The target was the core-binding (CB) domain of tyrosine recombinase XerC from Rickettsia africae.

Target sequence: TSIQALINKWQKYLVLQRNYSNHTVISYNNDLKHFLEFMNYYNSELVTINHIKTADIRLIRSWLAKRNCDNFTASSISRGLSAVKNFYRFLE

Starting minibinder, 75 residues: SNPPPGSPGSMYLILMYATKEQLKIVLPELIEKAKDIDHEEIKELLEEIKEYIEKDELDEAMEAVERVDELLAQQ

Modelled complex:
Amino acid sequence: TSIQALINKWQKYLVLQRNYSNHTVISYNNDLKHFLEFMNYYNSELVTINHIKTADIRLIRSWLAKRNCDNFTASSISRGLSAVKNFYRFLE
Amino acid sequence: SNPPPGSPGSMYLILMYATKEQLKIVLPELIEKAKDIDHEEIKELLEEIKEYIEKDELDEAMEAVERVDELLAQQ
């Protein structure tokens, strides 16, 4: 199962079970892709399913620290967290 | 109960906590941005956000934050 296949299934979940608008689905997808790009940086290699499954508090703290250093607003940071939280809820 | 570290359930709990902590920063910032704006819906939403955070209803809290941001952008 590829990461893109997981993302596609998650997008269907957002539409069919959460009844999110197309704009919200696009926004959540972009937020997740930015998080996965951060994982590439954090792990120094292209993100894998195993990286997603084994992510921990240190990764989240590092991500938030980088967002704050890059001057993202608190609202922007919370929106990204909400999207990634939703993704991990879906993976359960 | 707390799922084992490194599982999707464990990560969800981490993200719940991180989201809640971030929303506790967002709420005072929204209150400050709205302090001189006499707008009934914004005032109601700010109270709702506080309650949603306290009740761990974080999806609802985030929806309300987005609505306040939208209304503030219209002012």

Every structure here was predicted, and every binding outcome was inferred from those models rather than measured.

The first variant carried S7->T, P8->I and E63->Q; relative to the starting design, the initial reference, predicted binding deteriorated sharply. Binder P8 had rested against target L91, and binder S7 had grazed target K53. The variant could not be placed reliably, so its contacts offered no explanation.

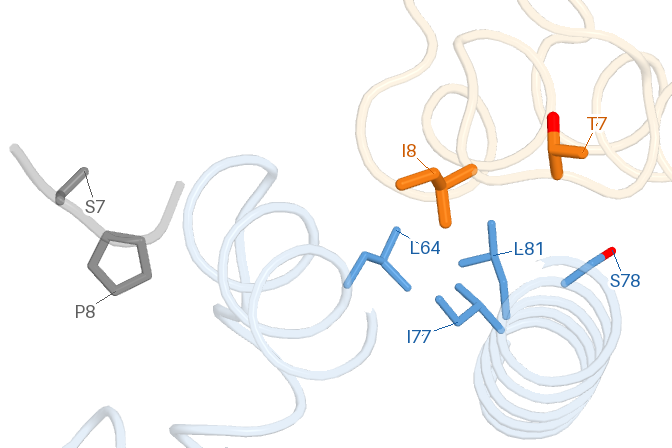
P8->I and S7->T near target L64, I77, S78 and L81, with the old binder overlaid on the new pose (old side chains gray, new orange, target residues blue). Only one of the repeated predictions is pictured each time, with dashes for its possible hydrogen bonds; the text counts only contacts that most of the models share.

When T19->L and L23->Q were introduced, modelled binding improved. Binder T19, on helix 1, had only brushed target L81 and K85, whereas L19 packed against both and against target S78 and S82. Binder Q23 just reached target S78. Leucine plausibly covered this patch more fully, though neither swap was tested alone. This became the reference.

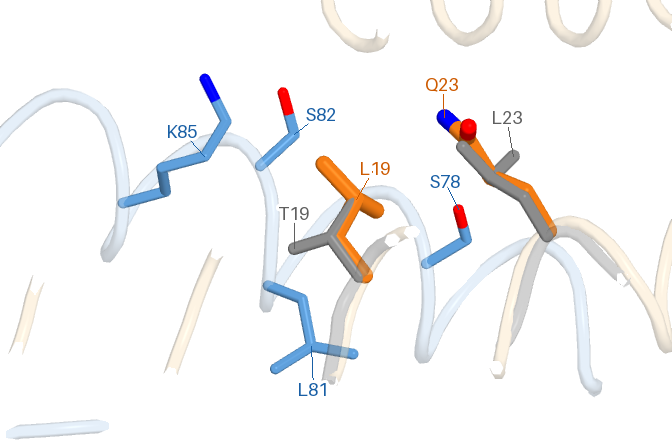
T19->L and L23->Q beside target S78, L81, S82 and K85.

With L19->T, Q22->V and I25->F installed, the design was predicted to be a far inferior binder. Threonine loosened the packing at position 19, and valine could not reproduce the hydrogen bond from binder Q22 to the backbone of target A74. Despite its bulk, binder F25 still only skimmed that alanine.

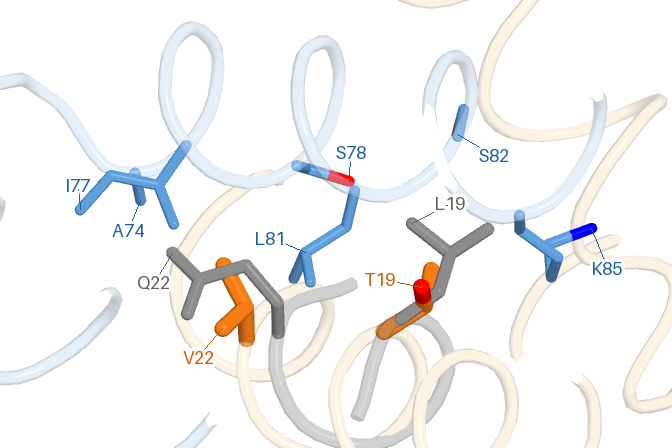
Q22->V and L19->T with target A74, I77, S78, L81, S82 and K85.

Given Y12->E, M16->D and D59->W, expected binding was greatly diminished, and no dependable pose emerged. Binder Y12 had hydrogen-bonded to target R89, binder M16 had lain against target K85, and binder D59 had formed salt bridges with target R18 and K85. New acids near this basic patch apparently could not replace those interactions.

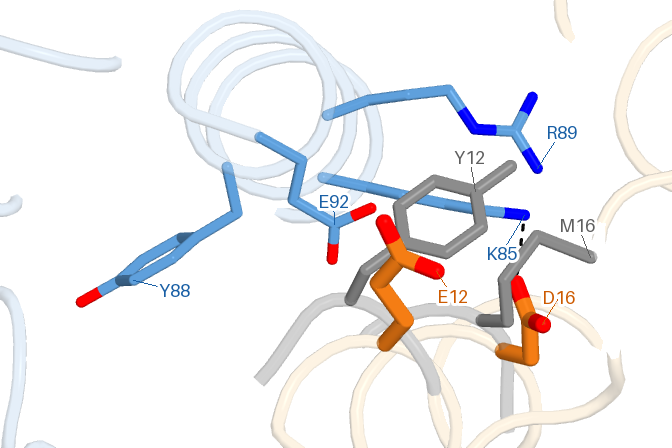
Y12->E and M16->D with target K85, Y88, R89 and E92.

Once G6->Y, L19->K and E29->M were introduced, the design became a much weaker binder in the prediction. Its placement was uncertain. Lysine put a positive charge where binder L19 had met target K85, so repulsion was one possible cause.

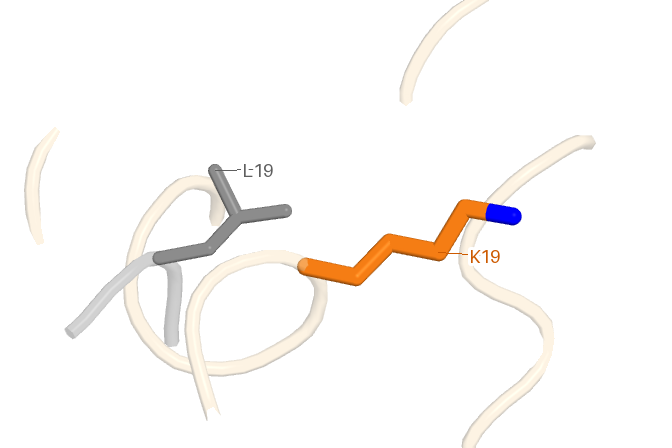
L19->K, with the old binder overlaid on the new pose.

The M11->Y, M16->L variant was computed to be a far worse binder than the reference, with no trustworthy pose. Binder M11 had nestled among target A55, D56, I60 and Y88, where a rigid ring may have fitted less well than flexible methionine. The swap at position 16, beside target K85, could also have contributed.

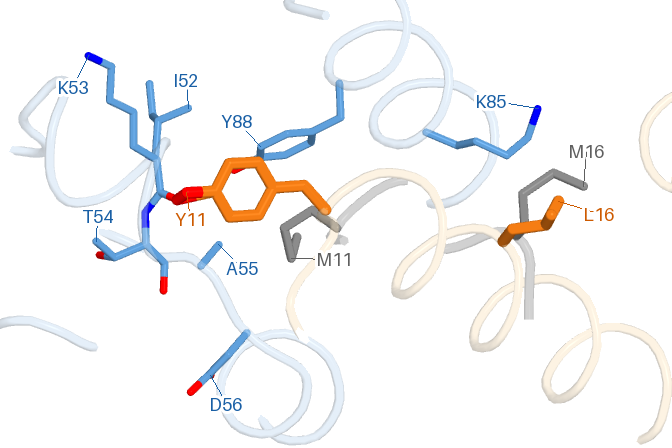
M11->Y and M16->L with target residues including A55, D56, K85 and Y88.

Next came L19->V and E29->F; relative to the reference, predicted binding deteriorated severely. The shorter valine kept target L81 and K85 but no longer packed against S78 or S82, and binder F29 found no lasting partner. Binder I14 also lost target I60, and new contacts from binder L58 and D59 evidently did not compensate.

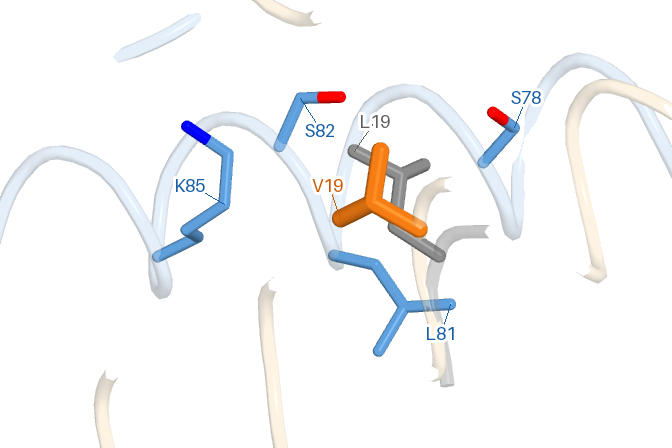
L19->V beside target S78, L81, S82 and K85.

When A18->V, V26->I and M62->D were introduced, modelled binding weakened greatly. On helix 3, binder D62 hydrogen-bonded to target S78 and S82 but gave up methionine's packing against R79. Binder V18 reached more of the target's hydrophobic surface, yet binder Q22 lost its bond to target A74, and binder I14 left target I60. The added bulk may have shifted helix 1.

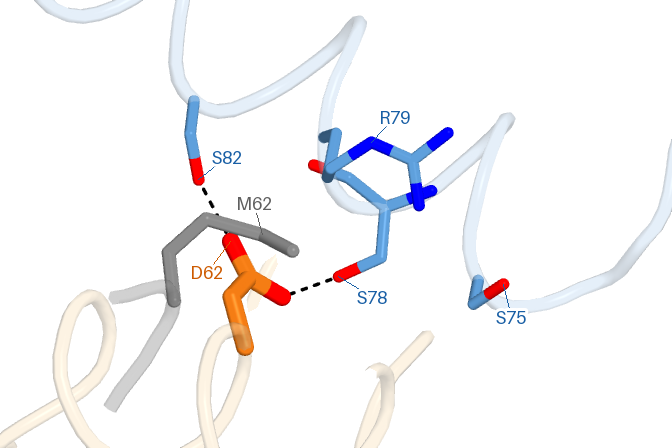
M62->D beside target S75, S78, R79 and S82.

With Y12->Q and D69->H installed, the design was an inferior binder by prediction. Hydrogen bonds to target R89 and S75 survived, but binder positions 12, 16 and 19 stopped packing against target K85, and binder Q22 lost its bond to target A74. A new bond from binder Q12 to the target K85 backbone seemed a poor exchange for that packing.

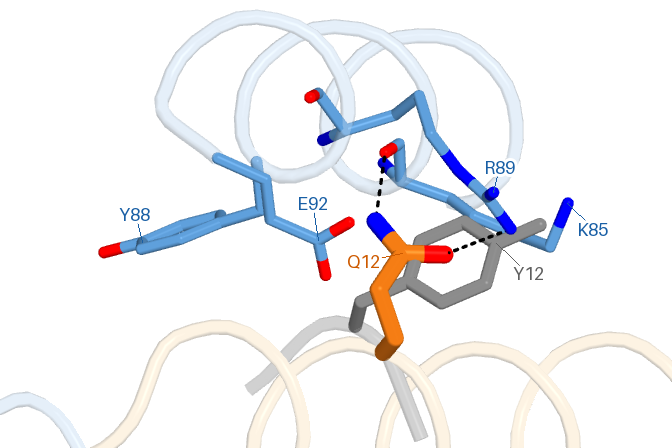
Y12->Q with target K85, Y88, R89 and E92.

Given S7->Y, E29->V and M62->Y, expected binding fell steeply. Binder Y7 and V29 made no persistent contact. Binder Y62 reached target Y28 but left S78, and binder D69 lost its hydrogen bond to target S75, suggesting that the ring displaced helix 3.

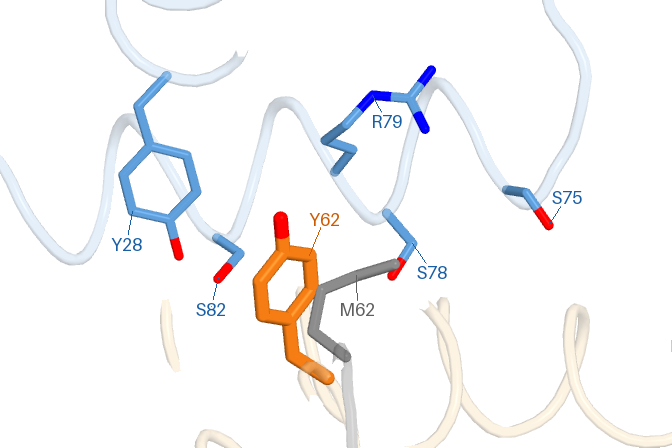
M62->Y among target Y28, S75, S78, R79 and S82.

Once P8->L, Y12->W and L15->Y were in place, the design became a far weaker predicted binder, without a credible pose. Binder L15 had sat among target I60, V84, K85 and Y88. Tyrosine may have overfilled this largely hydrophobic site, although all three swaps added bulk.

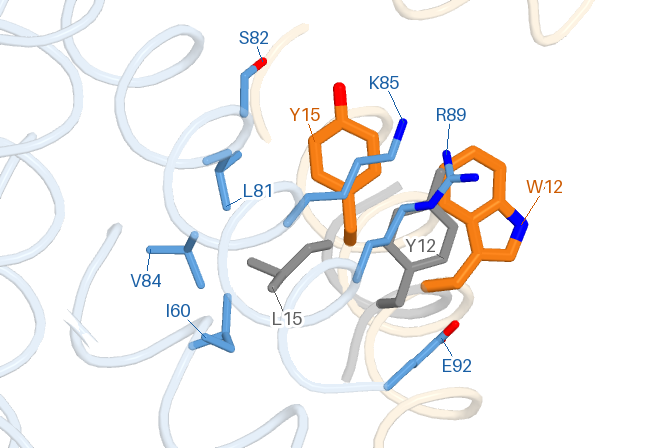
L15->Y and Y12->W with target residues including I60, V84, K85 and R89.

The Y12->L, L15->Q variant was modelled as a much worse binder than the reference and could not be positioned with confidence. Leucine lacked the hydroxyl available to bond with target R89, while glutamine brought a polar amide to the position facing target I60 and V84. Either could have been costly.

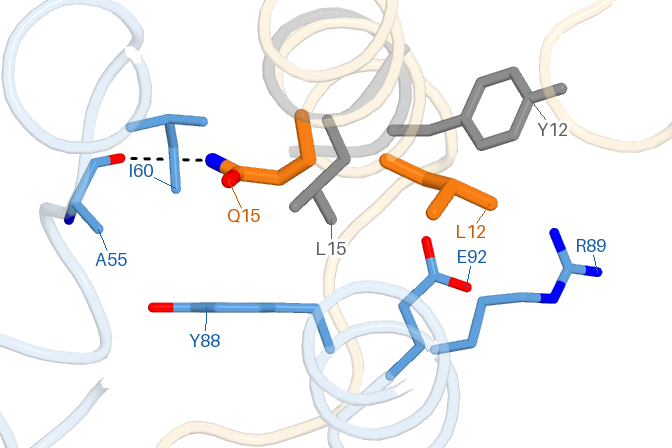
L15->Q and Y12->L near target A55, I60, Y88, R89 and E92, with the old binder overlaid on the new pose.

The next variant paired P8->I with E63->Q; relative to the reference, predicted binding improved. Binder I8 extended proline's contact with target L91 to K53, Y88 and E92, while binder Q63 had no stable partner. Broader packing or the removal of a charge may have helped. Both swaps had fared badly earlier, but alongside S7->T and in the starting sequence. This became the reference.

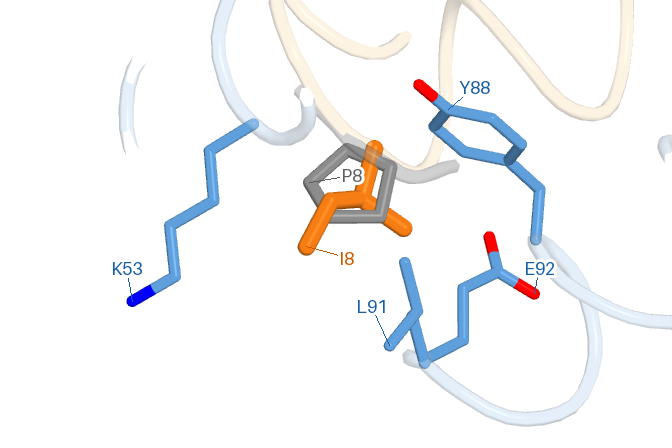
P8->I beside target K53, Y88, L91 and E92.

When L19->T, Q23->L and Q63->E were introduced, modelled binding stayed about the same. Binder T19 only grazed the patch that leucine had covered, while binder L23 and E63 lightly touched target S78 and Y20, respectively. Leucine at 19 thus appeared dispensable in this background. The reference was retained.

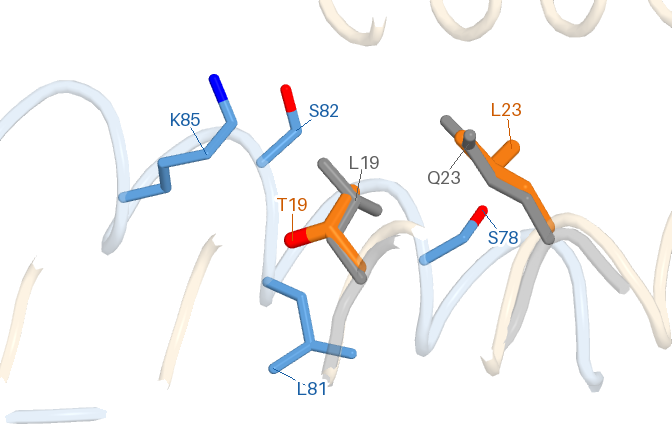
L19->T and Q23->L beside target S78, L81, S82 and K85.

With I14->A, M16->A and M62->Q installed, the design was predicted to be a slightly superior binder. Binder A14 kept target I57 but lost D56 and I60, and binder A16 scarcely reached target K85. Binder Q62 hydrogen-bonded to target S78 while packing against S78 and S82, perhaps offsetting the trimmed contacts. All three swaps entered the reference.

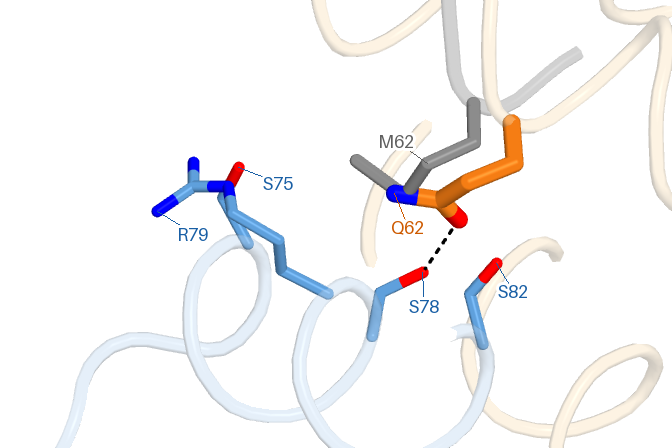
M62->Q beside target S75, S78, R79 and S82.

Given S7->T and I25->V, expected binding was essentially unaltered. Both positions remained peripheral, with binder T7 brushing target K53 and A55, and binder V25 brushing target A74. Binder Q63 gained packing against target Y20 without evident benefit, and the reference stood.

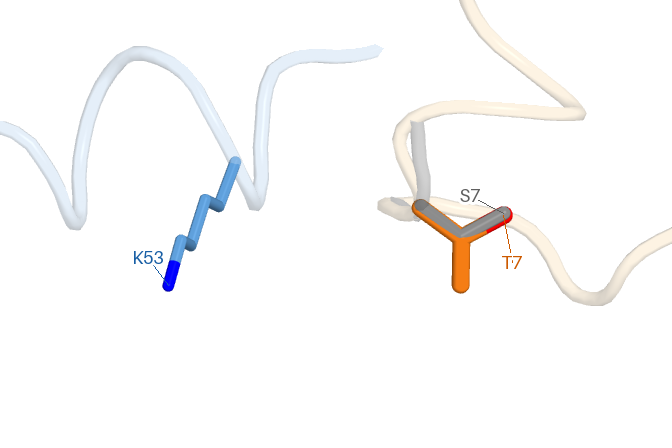
S7->T near target K53.

Once I8->P and A16->K were introduced, the modelled binder was neither appreciably tighter nor weaker. Proline met target K53, L91 and E92 just as isoleucine did in this reference, suggesting that isoleucine was not essential. Binder K16 packed against target K85 despite their like charges, and binder D59 gained a hydrogen bond to target N86. Neither swap was kept.

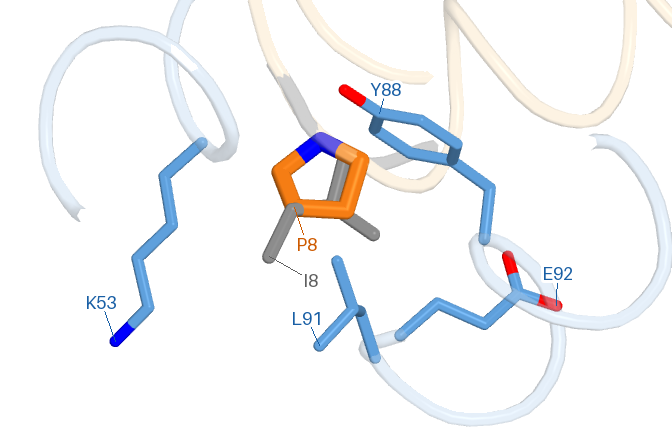
I8->P beside target K53, Y88, L91 and E92.

The S7->T, I31->R, E66->M variant was computed to be a slightly better binder than the reference. Binder E66 had barely reached target R79, whereas M66 packed against it and target T24. Nearby, binder Q63 settled against target Y20 and hydrogen-bonded to target T24 and Y28. Binder T7 stayed marginal and R31 made no steady contact, so helix 3 was the likeliest source of the gain, although no swap was isolated. All three were kept.

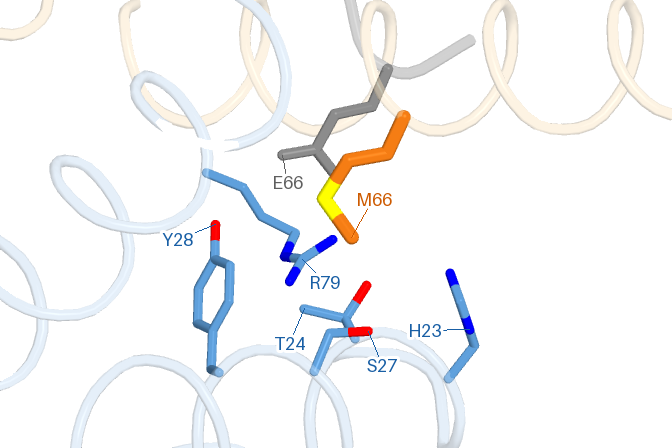
E66->M among target H23, T24, S27, Y28 and R79.

That variant was the best overall and was predicted to bind far better than the start. It carried S7->T, P8->I, I14->A, M16->A, T19->L, L23->Q, I31->R, M62->Q, E63->Q and E66->M.

Final sequence: SNPPPGTIGSMYLALAYALKEQQKIVLPELREKAKDIDHEEIKELLEEIKEYIEKDELDEAQQAVMRVDELLAQQ

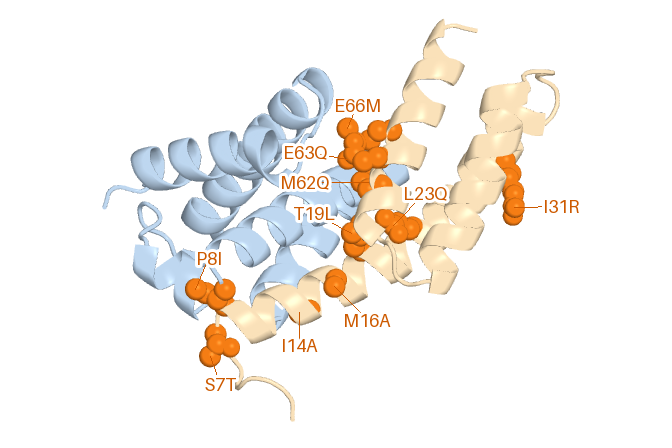
The final complex, with the target pale blue, the binder pale orange and side chains that differ from the start as orange spheres.

The predictions favored a largely hydrophobic face on binder helix 1: M11 and L15 against the target surface around I60 and Y88, aromatic Y12 along target K85 and R89, and small A18 against target L81. Binder Q22 added a hydrogen bond to the target A74 backbone. Binder I8 and L19 could broaden the packing, though each was reverted without clear cost in one combination, and positions 14 and 16 tolerated alanine.

On helix 3, the models favored mostly polar partners: acidic D59 for target R18 and K85, glutamine at 62 for target S78, glutamine at 63 for target T24 and Y28, and D69 for target S75, with flexible M66 covering target T24 and R79.

The predictions disfavored variants with aromatic rings at binder positions 11, 15 or 62, glutamine at 15, lysine or valine at 19, aspartate at 62, or replacements for Y12, Q22 or D59. Because those swaps always came with others, each remained a caution rather than a proven cause.